# Fitting an antibody to a helical patch on an XRE-family regulator

A surface that mixes oily side chains with arginine and lysine poses an awkward chemical problem. A binder has to shield the nonpolar parts from water while leaving the charged tips either solvated or paired. Such a patch lies on the target here, a Prosthecobacter transcriptional regulator with an XRE-family helix-turn-helix domain.

Target sequence (possibly one domain of the protein): MTAEQIRTYRESKGLTQSQFASMLRVSPTAVTQWEKGQTPSGPASLLLEHLIENAPLFSCQGDTEGDLPLTLHEWETLERLRQALGFPSVREYVLHLIRRGMKMEGC

Starting antibody Fv: VH: QVQLVQSGAEMKKPGASVKVSCKASGYTDDDYYIHWVRQAPGQGLEWMGWIVLFDGLTNYAQKFQDWVTMTRDTSINTAYMELRLRSDDTAVYYCARLLFPDGYTILADWGQGTLVTVSS VL: DIQMTQSPSFLSASVGDRVTITCRASQGIENWLAWYQQKPGKAPKLLIYAADTLERGVPSRFGGSGSGTEFTLTISSLQPEDFATYYCQQSWSTPTTFGPGTKVEIK

Predicted starting complex, target first:
């Protein structure tokens, strides 16, 4: 993953570098260096690859009513539950929840 | 108040299949993850996978991926587990309902178990 | 896959004894641990979830503690109905896995 991919993901969540570092449990300096081109390593790189590869289902830059903003707490809850249930990603788990909700509405 | 009632004991030969049923009765909330867990005689518990009663979505343990098929019939709130048997598949097979207390996952309601005996 | 171990495998105790059973996970599972009681010929019964939260209807003599990789089930004053096999279970990720069990017998 590139420095631009990391920056784009962080900005799409409306996070400062310091807030993003807190979410990933790394130093703010680490995030600053990543966005300057240093390659992420260790446990944070695995989480970061997961987040970028599983881009938000409902978030698009500058986009319309298809954007569904999630708080960090909501995202973390979904990540935890998708792992507990064995869904391959938060995206797959959220799609499952949405499809179930649509069928219960009689569609 | 939810009760899970399973089908009766089965005796089978290696190479046969068994289909165990698990009927949910009581409260009609149809958002059930039904887990299947087995226990060989004198041994511990082994998770096989789950099925969602509402839409039939499944997640199989990798060990059972090629041997188990889970299905359901929503009209009678019944889950099914079908297993292609080998000689070491003698076990009690349980179904259990998943609940989400405080955002955790637990297996709170269990069926009574179905003994499947595989003998040559 | 997360391996679960328990100690002891077997213990002999008298009514009124304090009993302690230990469970260990092969990797961190935070507090995503449950304890079950199983009597011969019966399905497992949930006692504790989230490492330390007592399931409704379970006697207060049962208690749980621990986080990360090491967990303890305690029975403060063993009763005749407590002679059973006890299993821990991690629900952190699939496949959800159980400990091998601890059999508690009458001395």
């Amino acid at each position: 993953m590139t420095a631009e991919q990391i920056r784009t993901y962080r900005e799409s969540k409306g996070l400062t570098q310091s807030q993003f570092a807190s979410m990933l449990r790394v130093s703010p300096t680490a995030v600053t260096q990543w966005e300057k081109g240093q390659t992420p390593s260790g446990p944070a790189s695995l989480l970061l690859e997961h987040l970028i590869e599983n881009a938000p289902l409902f978030s698009c830059q500058g986009d319309t009513e298809g954007d569904l903003p999630l708080t960090l707490h909501e995202w973390e809850t979904l990540e935890r539950l998708r792992q507990a249930l064995g869904f391959p990603s938060v995206r797959e788990y959220v799609l499952h929840l949405i499809r179930r909700g649509m069928k219960m509405e009689g569609c | 108040q939810v009760q899970l009632v399973q089908s009766g004991a089965e005796m089978k030969k290696p190479g046969a299949s068994v289909k165990v049923s698990c009927k949910a009765s009581g409260y009609t909330d149809d958002d059930y993850y039904i887990h299947w867990v087995r226990q060989a005689p004198g041994q511990g518990l082994e998770w096989m996978g789950w099925i969602v009663l509402f839409d039939g979505l499944t997640n199989y343990a990798q060990k059972f991926q090629d041997w188990v098929t889970m299905t359901r019939d929503t009209s009678i709130n019944t889950a099914y587990m079908e297993l292609r048997l080998r000689s070491d598949d003698t076990a009690v097979y349980y179904c259990a309902r998943l609940l989400f207390p405080d955002g955790y996952t637990i297996l709170a309601d269990w069926g009574q178990g179905t003994l499947v005996t595989v003998s040559s | 896959d997360i391996q679960m171990t328990q100690s002891p495998s077997f213990l002999s105790a008298s009514v009124g004894d304090r009993v302690t059973i230990t469970c260990r996970a092969s990797q961190g599972i935070e507090n995503w641990l449950a304890w079950y009681q199983q009597k011969p010929g019966k399905a497992p019964k949930l006692l504790i979830y989230a490492a330390d939260t007592l399931e409704r209807g379970v006697p207060s003599r049962f208690g749980g503690s621990g986080s990360g990789t090491e967990f303890t089930l305690t029975i403060s004053s063993l009763q005749p109905e407590d002679f059973a096999t006890y299993y821990c279970q991690q629900s952190w990720s699939t496949p959800t896995t159980f400990g091998p069990g601890t059999k508690v017998e009458i001395k």

All structures and outcomes below are predictions, with no measured affinities behind them. H: and L: mark the antibody's heavy and light chains, and residues without a prefix, such as the histidine H96, belong to the target. Numbering is sequential along each chain.

The site comprises a helical stretch from R80 to L85, the loop residues G86 and F87, and a helix bearing Y93, H96, R100, K103 and M104. Initially, the light chain and CDR-H3 cover the first stretch, while CDR-H1 and CDR-H2 reach from L85 across the second helix. Each round is compared with the parent sequence, the best design up to that point.

## The two helical faces

Round 1. What happens when H:T105V, L:W32D and L:S91W are combined?

Result: The variant ranks lower. H:V105 and L:W91 both settle against A84, but in CDR-L1, L:D32 keeps only the R80 contact of a tryptophan that covered R80 and A84. L:W92 also leaves R80. An acid may be a poor substitute for a broad ring beside this arginine.

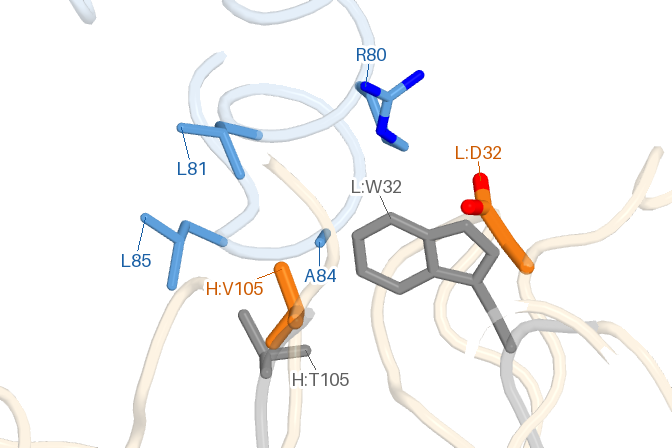
L:W32D and H:T105V near R80, L81, A84 and L85, with old side chains gray, new ones orange and target residues blue. In every panel, a dashed line is a polar contact in that particular model; the discussion ignores those that don't recur across predictions.

Round 2. How do H:F54Q, H:L98Y and L:W32E fare?

Result: Predicted binding is greatly reduced. The model cannot place the antibody reliably, so the new contacts are unknown. Two aromatic contacts are given up at once: H:F54, in CDR-H2, against R100, K103 and M104, and L:W32 against R80 and A84.

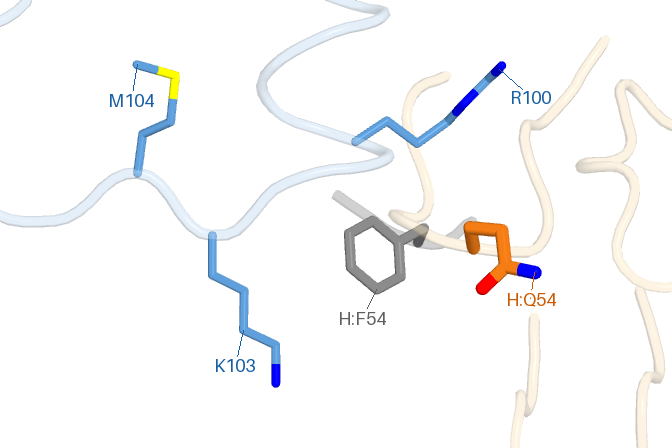
H:F54Q with R100, K103 and M104.

Round 3. What is the effect of H:L98I, L:W32S and L:W92D?

Result: They are expected to hurt. H:I98 only grazes L85, as leucine did, and the small L:S32 scarcely reaches R80. In CDR-L3, L:D92 trades the tryptophan's packing and backbone hydrogen bond with R80 for hydrogen bonds to Q83. These apparently do not repay the loss of both rings around the arginine.

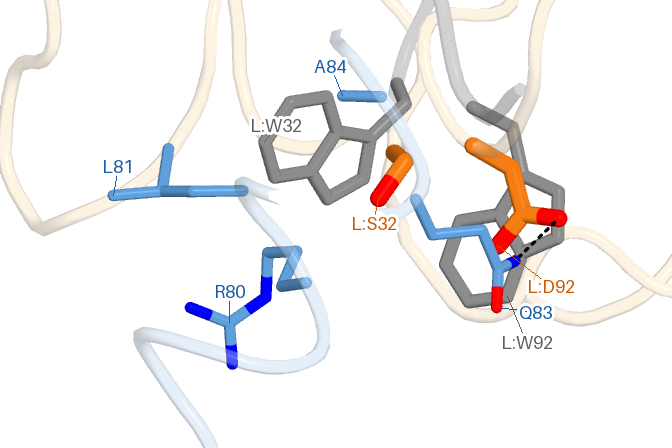
L:W92D and L:W32S with R80, L81, Q83 and A84.

Round 4. Where do H:D31L, H:W50F and H:F100L leave the design?

Result: It is inferior by the score. In CDR-H1, H:L31 still touches R100 but cannot form the salt bridge. H:F50 lacks the indole NH that bonded to the L85 backbone, and it loses F87. In CDR-H3, H:L100 merely brushes L81, where phenylalanine covered L81 and L85. Any of these losses could contribute.

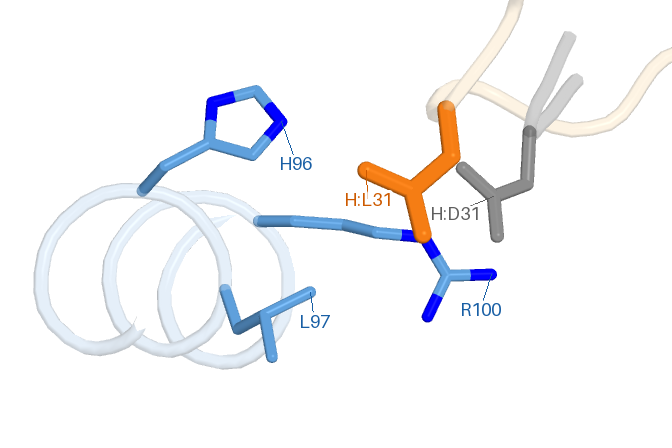
H:D31L with H96, L97 and R100.

## The R100 helix and the loops facing it

Round 5. What follows from H:D31N, H:F54L and L:T94S?

Result: The set is predicted to strengthen binding and becomes the parent sequence. H:N31 replaces the R100 salt bridge with a hydrogen bond and reaches M104, while H:Y33 gains its own bond to R100. H:L54 keeps all three of the phenylalanine's partners. L:S94 exchanges packing on L85 and G86 for a backbone-to-backbone hydrogen bond with Q83. Neutral polar groups seem able to serve R100 well, though the credit cannot be divided among the three mutations.

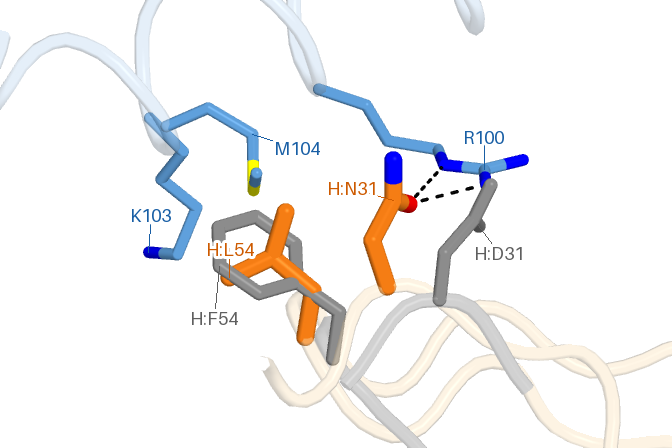
H:F54L and H:D31N with R100, K103 and M104.

Round 6. How does the design respond to H:D30T and H:L99E?

Result: It ranks higher, and both mutations are carried forward. Neither position, one in CDR-H1 and one in CDR-H3, touches the target steadily before or after, and H:Y33 loses its hydrogen bond to H96. The contacts do not explain the gain.

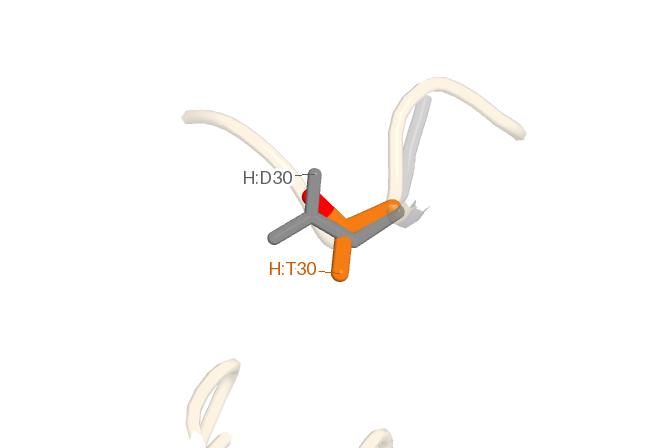
H:D30T, with no target residue near enough to draw.

Round 7. What comes of H:Y33L, H:W50F and H:L57H?

Result: Predicted binding is sharply reduced. H:L33 and H:F50 both touch L85, but the tyrosine's hydrogen bond to R100 and the tryptophan's to the L85 backbone are gone. H:H57 retains leucine's contacts with F87 and H96. The missing bonds are a likely cost, as is H:R72 coming close to the like-charged K103.

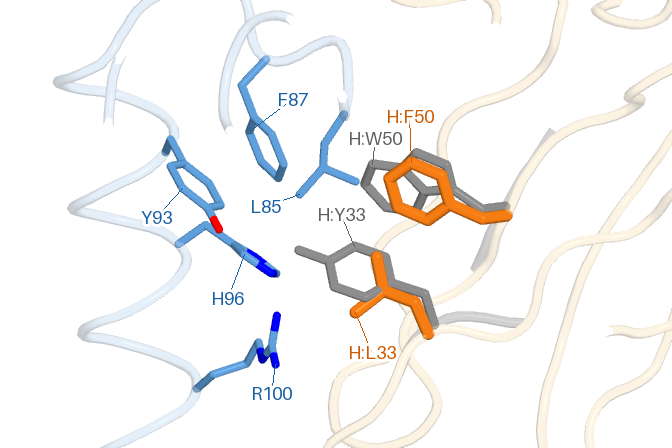
H:Y33L and H:W50F with L85, F87, Y93, H96 and R100.

Round 8. What do H:T30D, H:N31D, H:L54F and H:D102E do together?

Result: The variant ranks lower than the parent sequence. H:D31 does not recover its original salt bridge and instead grazes R25 and V26, while H:E102 brushes S41, suggesting a shifted pose. H:F54 misses K103, and H:Y33 and H:V52 lose R100. Restoring an acid evidently need not restore its pairing.

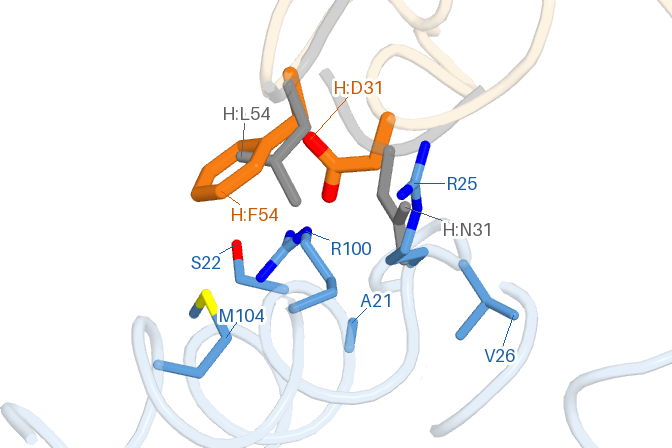
H:L54F and H:N31D near R25, V26, R100 and M104, with the old binder laid onto the new pose.

Round 9. How does the combination of H:N31T, H:Y33L, H:L98S and L:S94T rank?

Result: It ranks far lower. No dependable binding arrangement emerges. Replacing H:N31 and H:Y33 removes both side chains that hydrogen-bond to R100 in the parent sequence, a plausible but unproven cause.

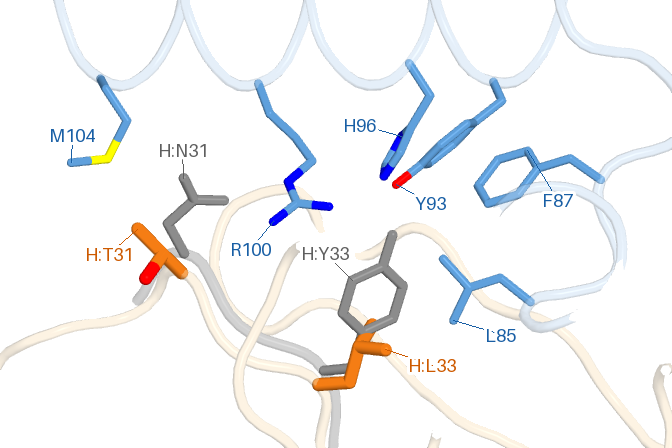
H:N31T and H:Y33L laid onto the earlier design's pose, with L85, F87, H96, R100 and M104.

Round 10. What is predicted for H:L54F with H:T105G?

Result: The pair is expected to hurt considerably. H:F54 keeps K103 and M104 but loses R100, as do the hydrogen bonds from H:N31 and H:Y33. H:G105 gives up threonine's light touch on L81, A84 and L85. The larger ring may disturb the R100 cluster, or glycine may loosen CDR-H3.

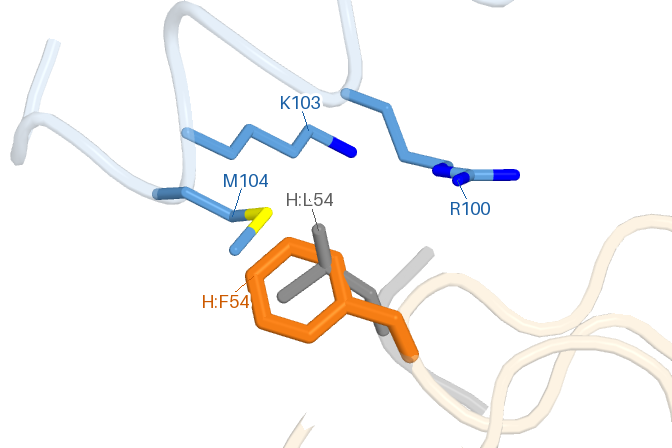
H:L54F with R100, K103 and M104.

Round 11. What about H:Y33L with H:L54Y?

Result: The design is far inferior by the score. Its position on the target is too uncertain for contacts to be read. Both replaced residues lie against R100 in the parent sequence, so swapping their ring and aliphatic shapes may spoil that fit.

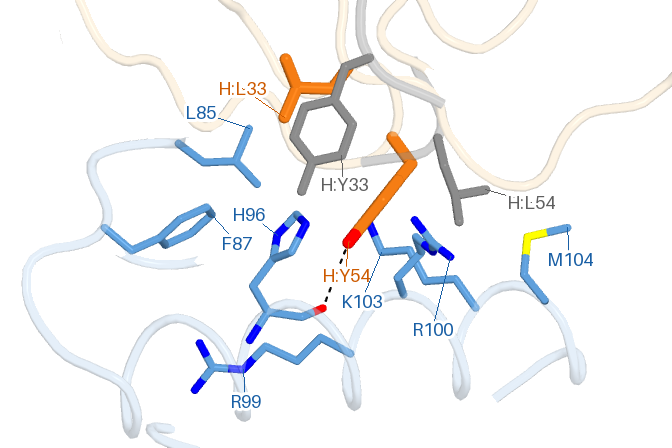
H:L54Y and H:Y33L with L85, F87, H96, R100, K103 and M104.

## Around A84, L85 and G86

Round 12. How do H:I34M, H:N59L, H:T105I and L:S91L affect the ranking?

Result: The variant ranks higher and takes over as the parent sequence. In CDR-H3, H:I105 packs against A84, which threonine only grazed. In CDR-H2, H:L59 gives up asparagine's hydrogen bond to the L85 backbone and rests on G86, while L:W32 gains L81. H:M34 makes no steady contact and L:L91 stays marginal. Fuller nonpolar coverage probably suits this stretch, although no mutation is tested alone.

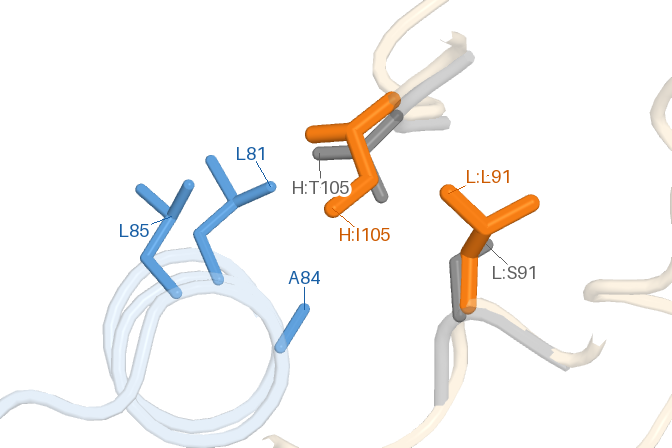
H:T105I and L:S91L with L81, A84 and L85.

Round 13. What happens with H:L54H and L:S94Q?

Result: They are predicted to weaken binding substantially. L:Q94 keeps the Q83 backbone bond, adds one to the A84 backbone and packs on L85 and G86. However, H:H54 and H:Y33 both stop packing against R100. That loss may outweigh the added contacts.

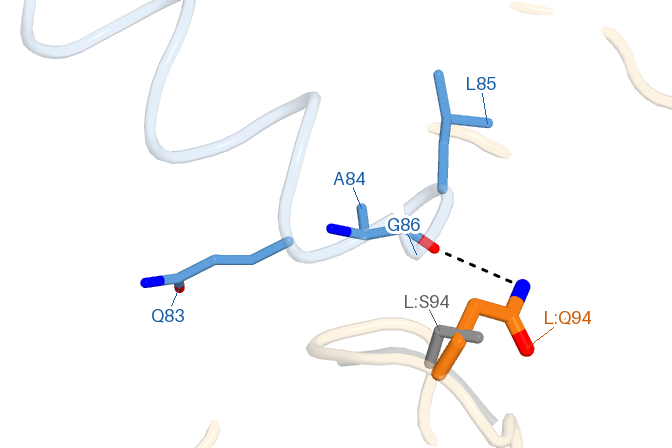
L:S94Q with Q83, A84, L85 and G86.

Round 14. What is the outcome of H:N31D, H:Y32R, H:W50M and H:F100I?

Result: Predicted binding is much reduced. H:D31 bonds to R100 through its backbone and loses M104, and H:R32 finds no steady partner. H:M50 cannot supply the tryptophan's hydrogen bond and only skims L85 and F87, while H:I100 hardly reaches L81. The smaller side chains probably leave the nonpolar center poorly covered.

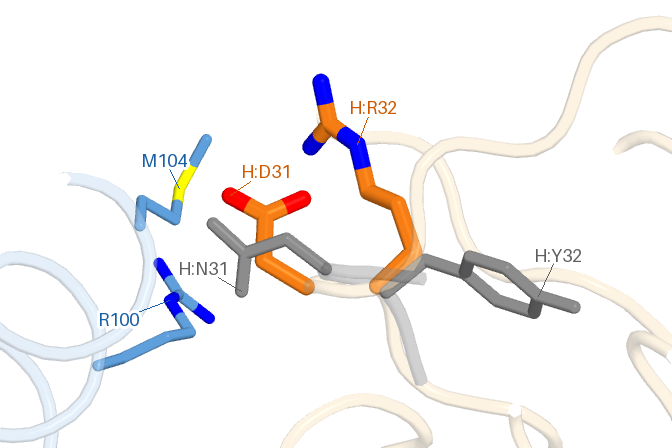
H:N31D and H:Y32R with R100 and M104.

## The flanks at K103 and R80

Round 15. How do H:L54Y and H:F100V compare with the parent sequence?

Result: They rank much lower. H:Y54 gains a hydrogen bond to the K103 backbone but leaves R100. H:V100 seems too short to reach L81 and L85, and although H:I105 picks up both, that apparently does not compensate.

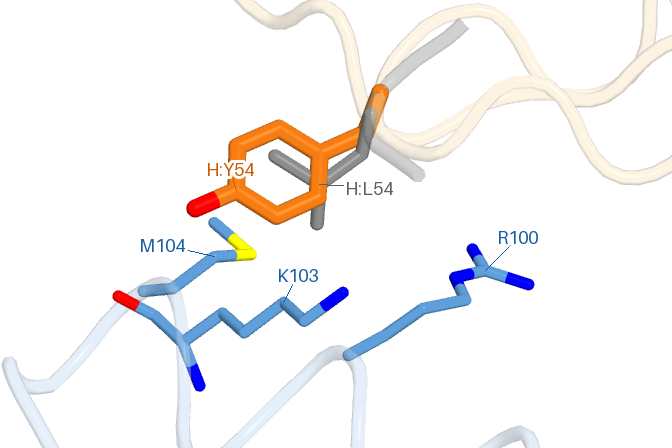
H:L54Y with R100, K103 and M104.

Round 16. What do H:D29Y, H:L54D, H:D55N and L:W92D bring?

Result: They are expected to hurt badly. H:Y29 packs on M104, and salt bridges form from H:D54 to R100 and from L:E30 to R80. Yet H:N31 and H:Y33 lose their R100 hydrogen bonds, H:N55 loses the aspartate's bond to H96, and L:D92 moves from R80 to Q83. Exposed ion pairs compete with water, which may be why they fail to offset these losses.

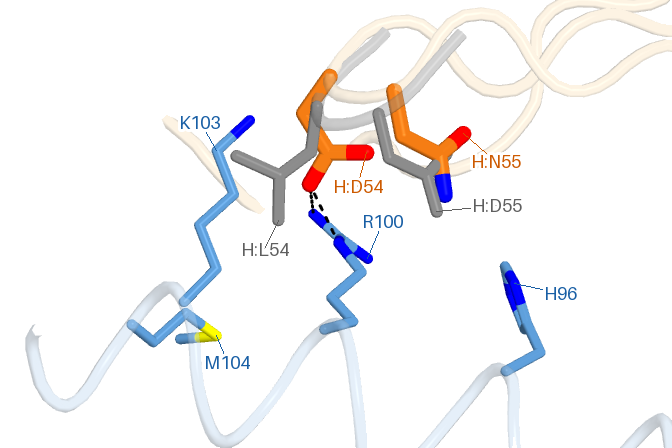
H:L54D and H:D55N with H96, R100, K103 and M104.

Round 17. How does the design fare with H:L54I, H:L57F, H:F100Y and H:I105F?

Result: It is inferior by the score. H:F57 keeps F87 and H96, and H:F105 spreads across L81, A84 and L85. But H:Y100 loses L85, L:W32 loses L81, and H:I54 misses R100. Since isoleucine is an isomer of leucine, shape may matter at that position as much as hydrophobicity.

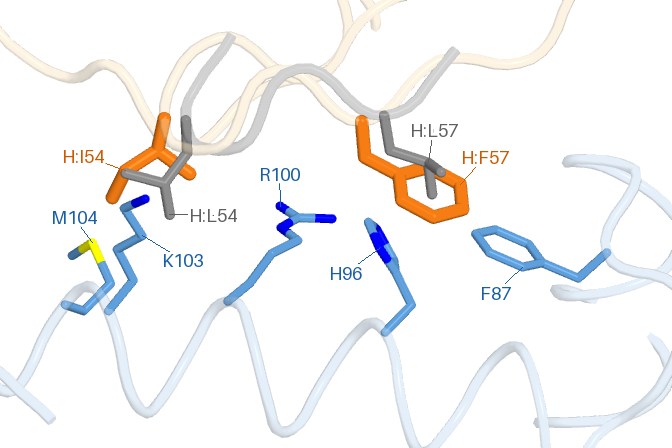
H:L54I and H:L57F with F87, H96, R100, K103 and M104.

Round 18. What is the effect of H:D29S, H:G103T, L:W32L and L:W92F?

Result: Predicted binding is strongly reduced. The two heavy-chain positions have little target contact either way. L:L32 keeps R80 but loses L81, L:F92 leaves R80 for Q83, and H:F100 loses L85. Even nonpolar substitutes seem unable to match the two broad tryptophan rings.

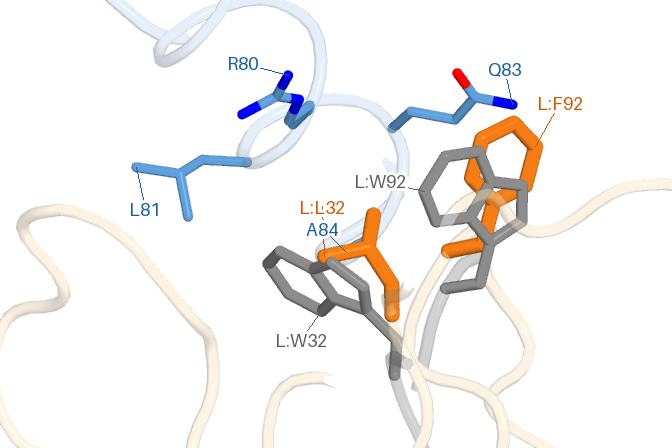
L:W92F and L:W32L with R80, L81, Q83 and A84.

## What the target wants

The best design overall comes from round 12. It ranks far higher than the start and has a confidently predicted interface. It carries H:D30T, H:D31N, H:I34M, H:F54L, H:N59L, H:L99E, H:T105I, L:S91L and L:T94S.

Final sequence: VH: QVQLVQSGAEMKKPGASVKVSCKASGYTDTNYYMHWVRQAPGQGLEWMGWIVLLDGLTLYAQKFQDWVTMTRDTSINTAYMELRLRSDDTAVYYCARLEFPDGYIILADWGQGTLVTVSS VL: DIQMTQSPSFLSASVGDRVTITCRASQGIENWLAWYQQKPGKAPKLLIYAADTLERGVPSRFGGSGSGTEFTLTISSLQPEDFATYYCQQLWSSPTTFGPGTKVEIK

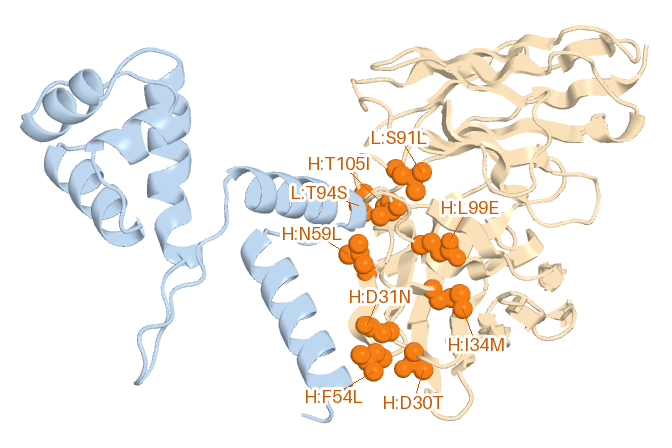
The final complex, with the target pale blue, the binder pale orange and side chains that differ from the start as orange spheres.

Because the mutations come in groups, preferences at single positions are inferences. Around R100, the predictions favor hydrogen bonds from the neutral H:N31 and H:Y33, with H:V52 alongside and a leucine, H:L54, spanning R100, K103 and M104. Nearby, H:D55 bonds to H96, and H:L57 covers H96 and F87.

At the center, they favor the indole of H:W50, which bonds to the L85 backbone and packs on F87, and the ring of H:F100 over L81 and L85. The aliphatic H:I105 and H:L59 cover A84 and G86. On the R80 flank, they favor the tryptophans L:W32 and L:W92, with the small L:S94 bonding to Q83 through its backbone.

The predictions argue against shrinking these aromatic residues, removing their hydrogen-bonding groups, or trading packing for an acid simply because an arginine is near.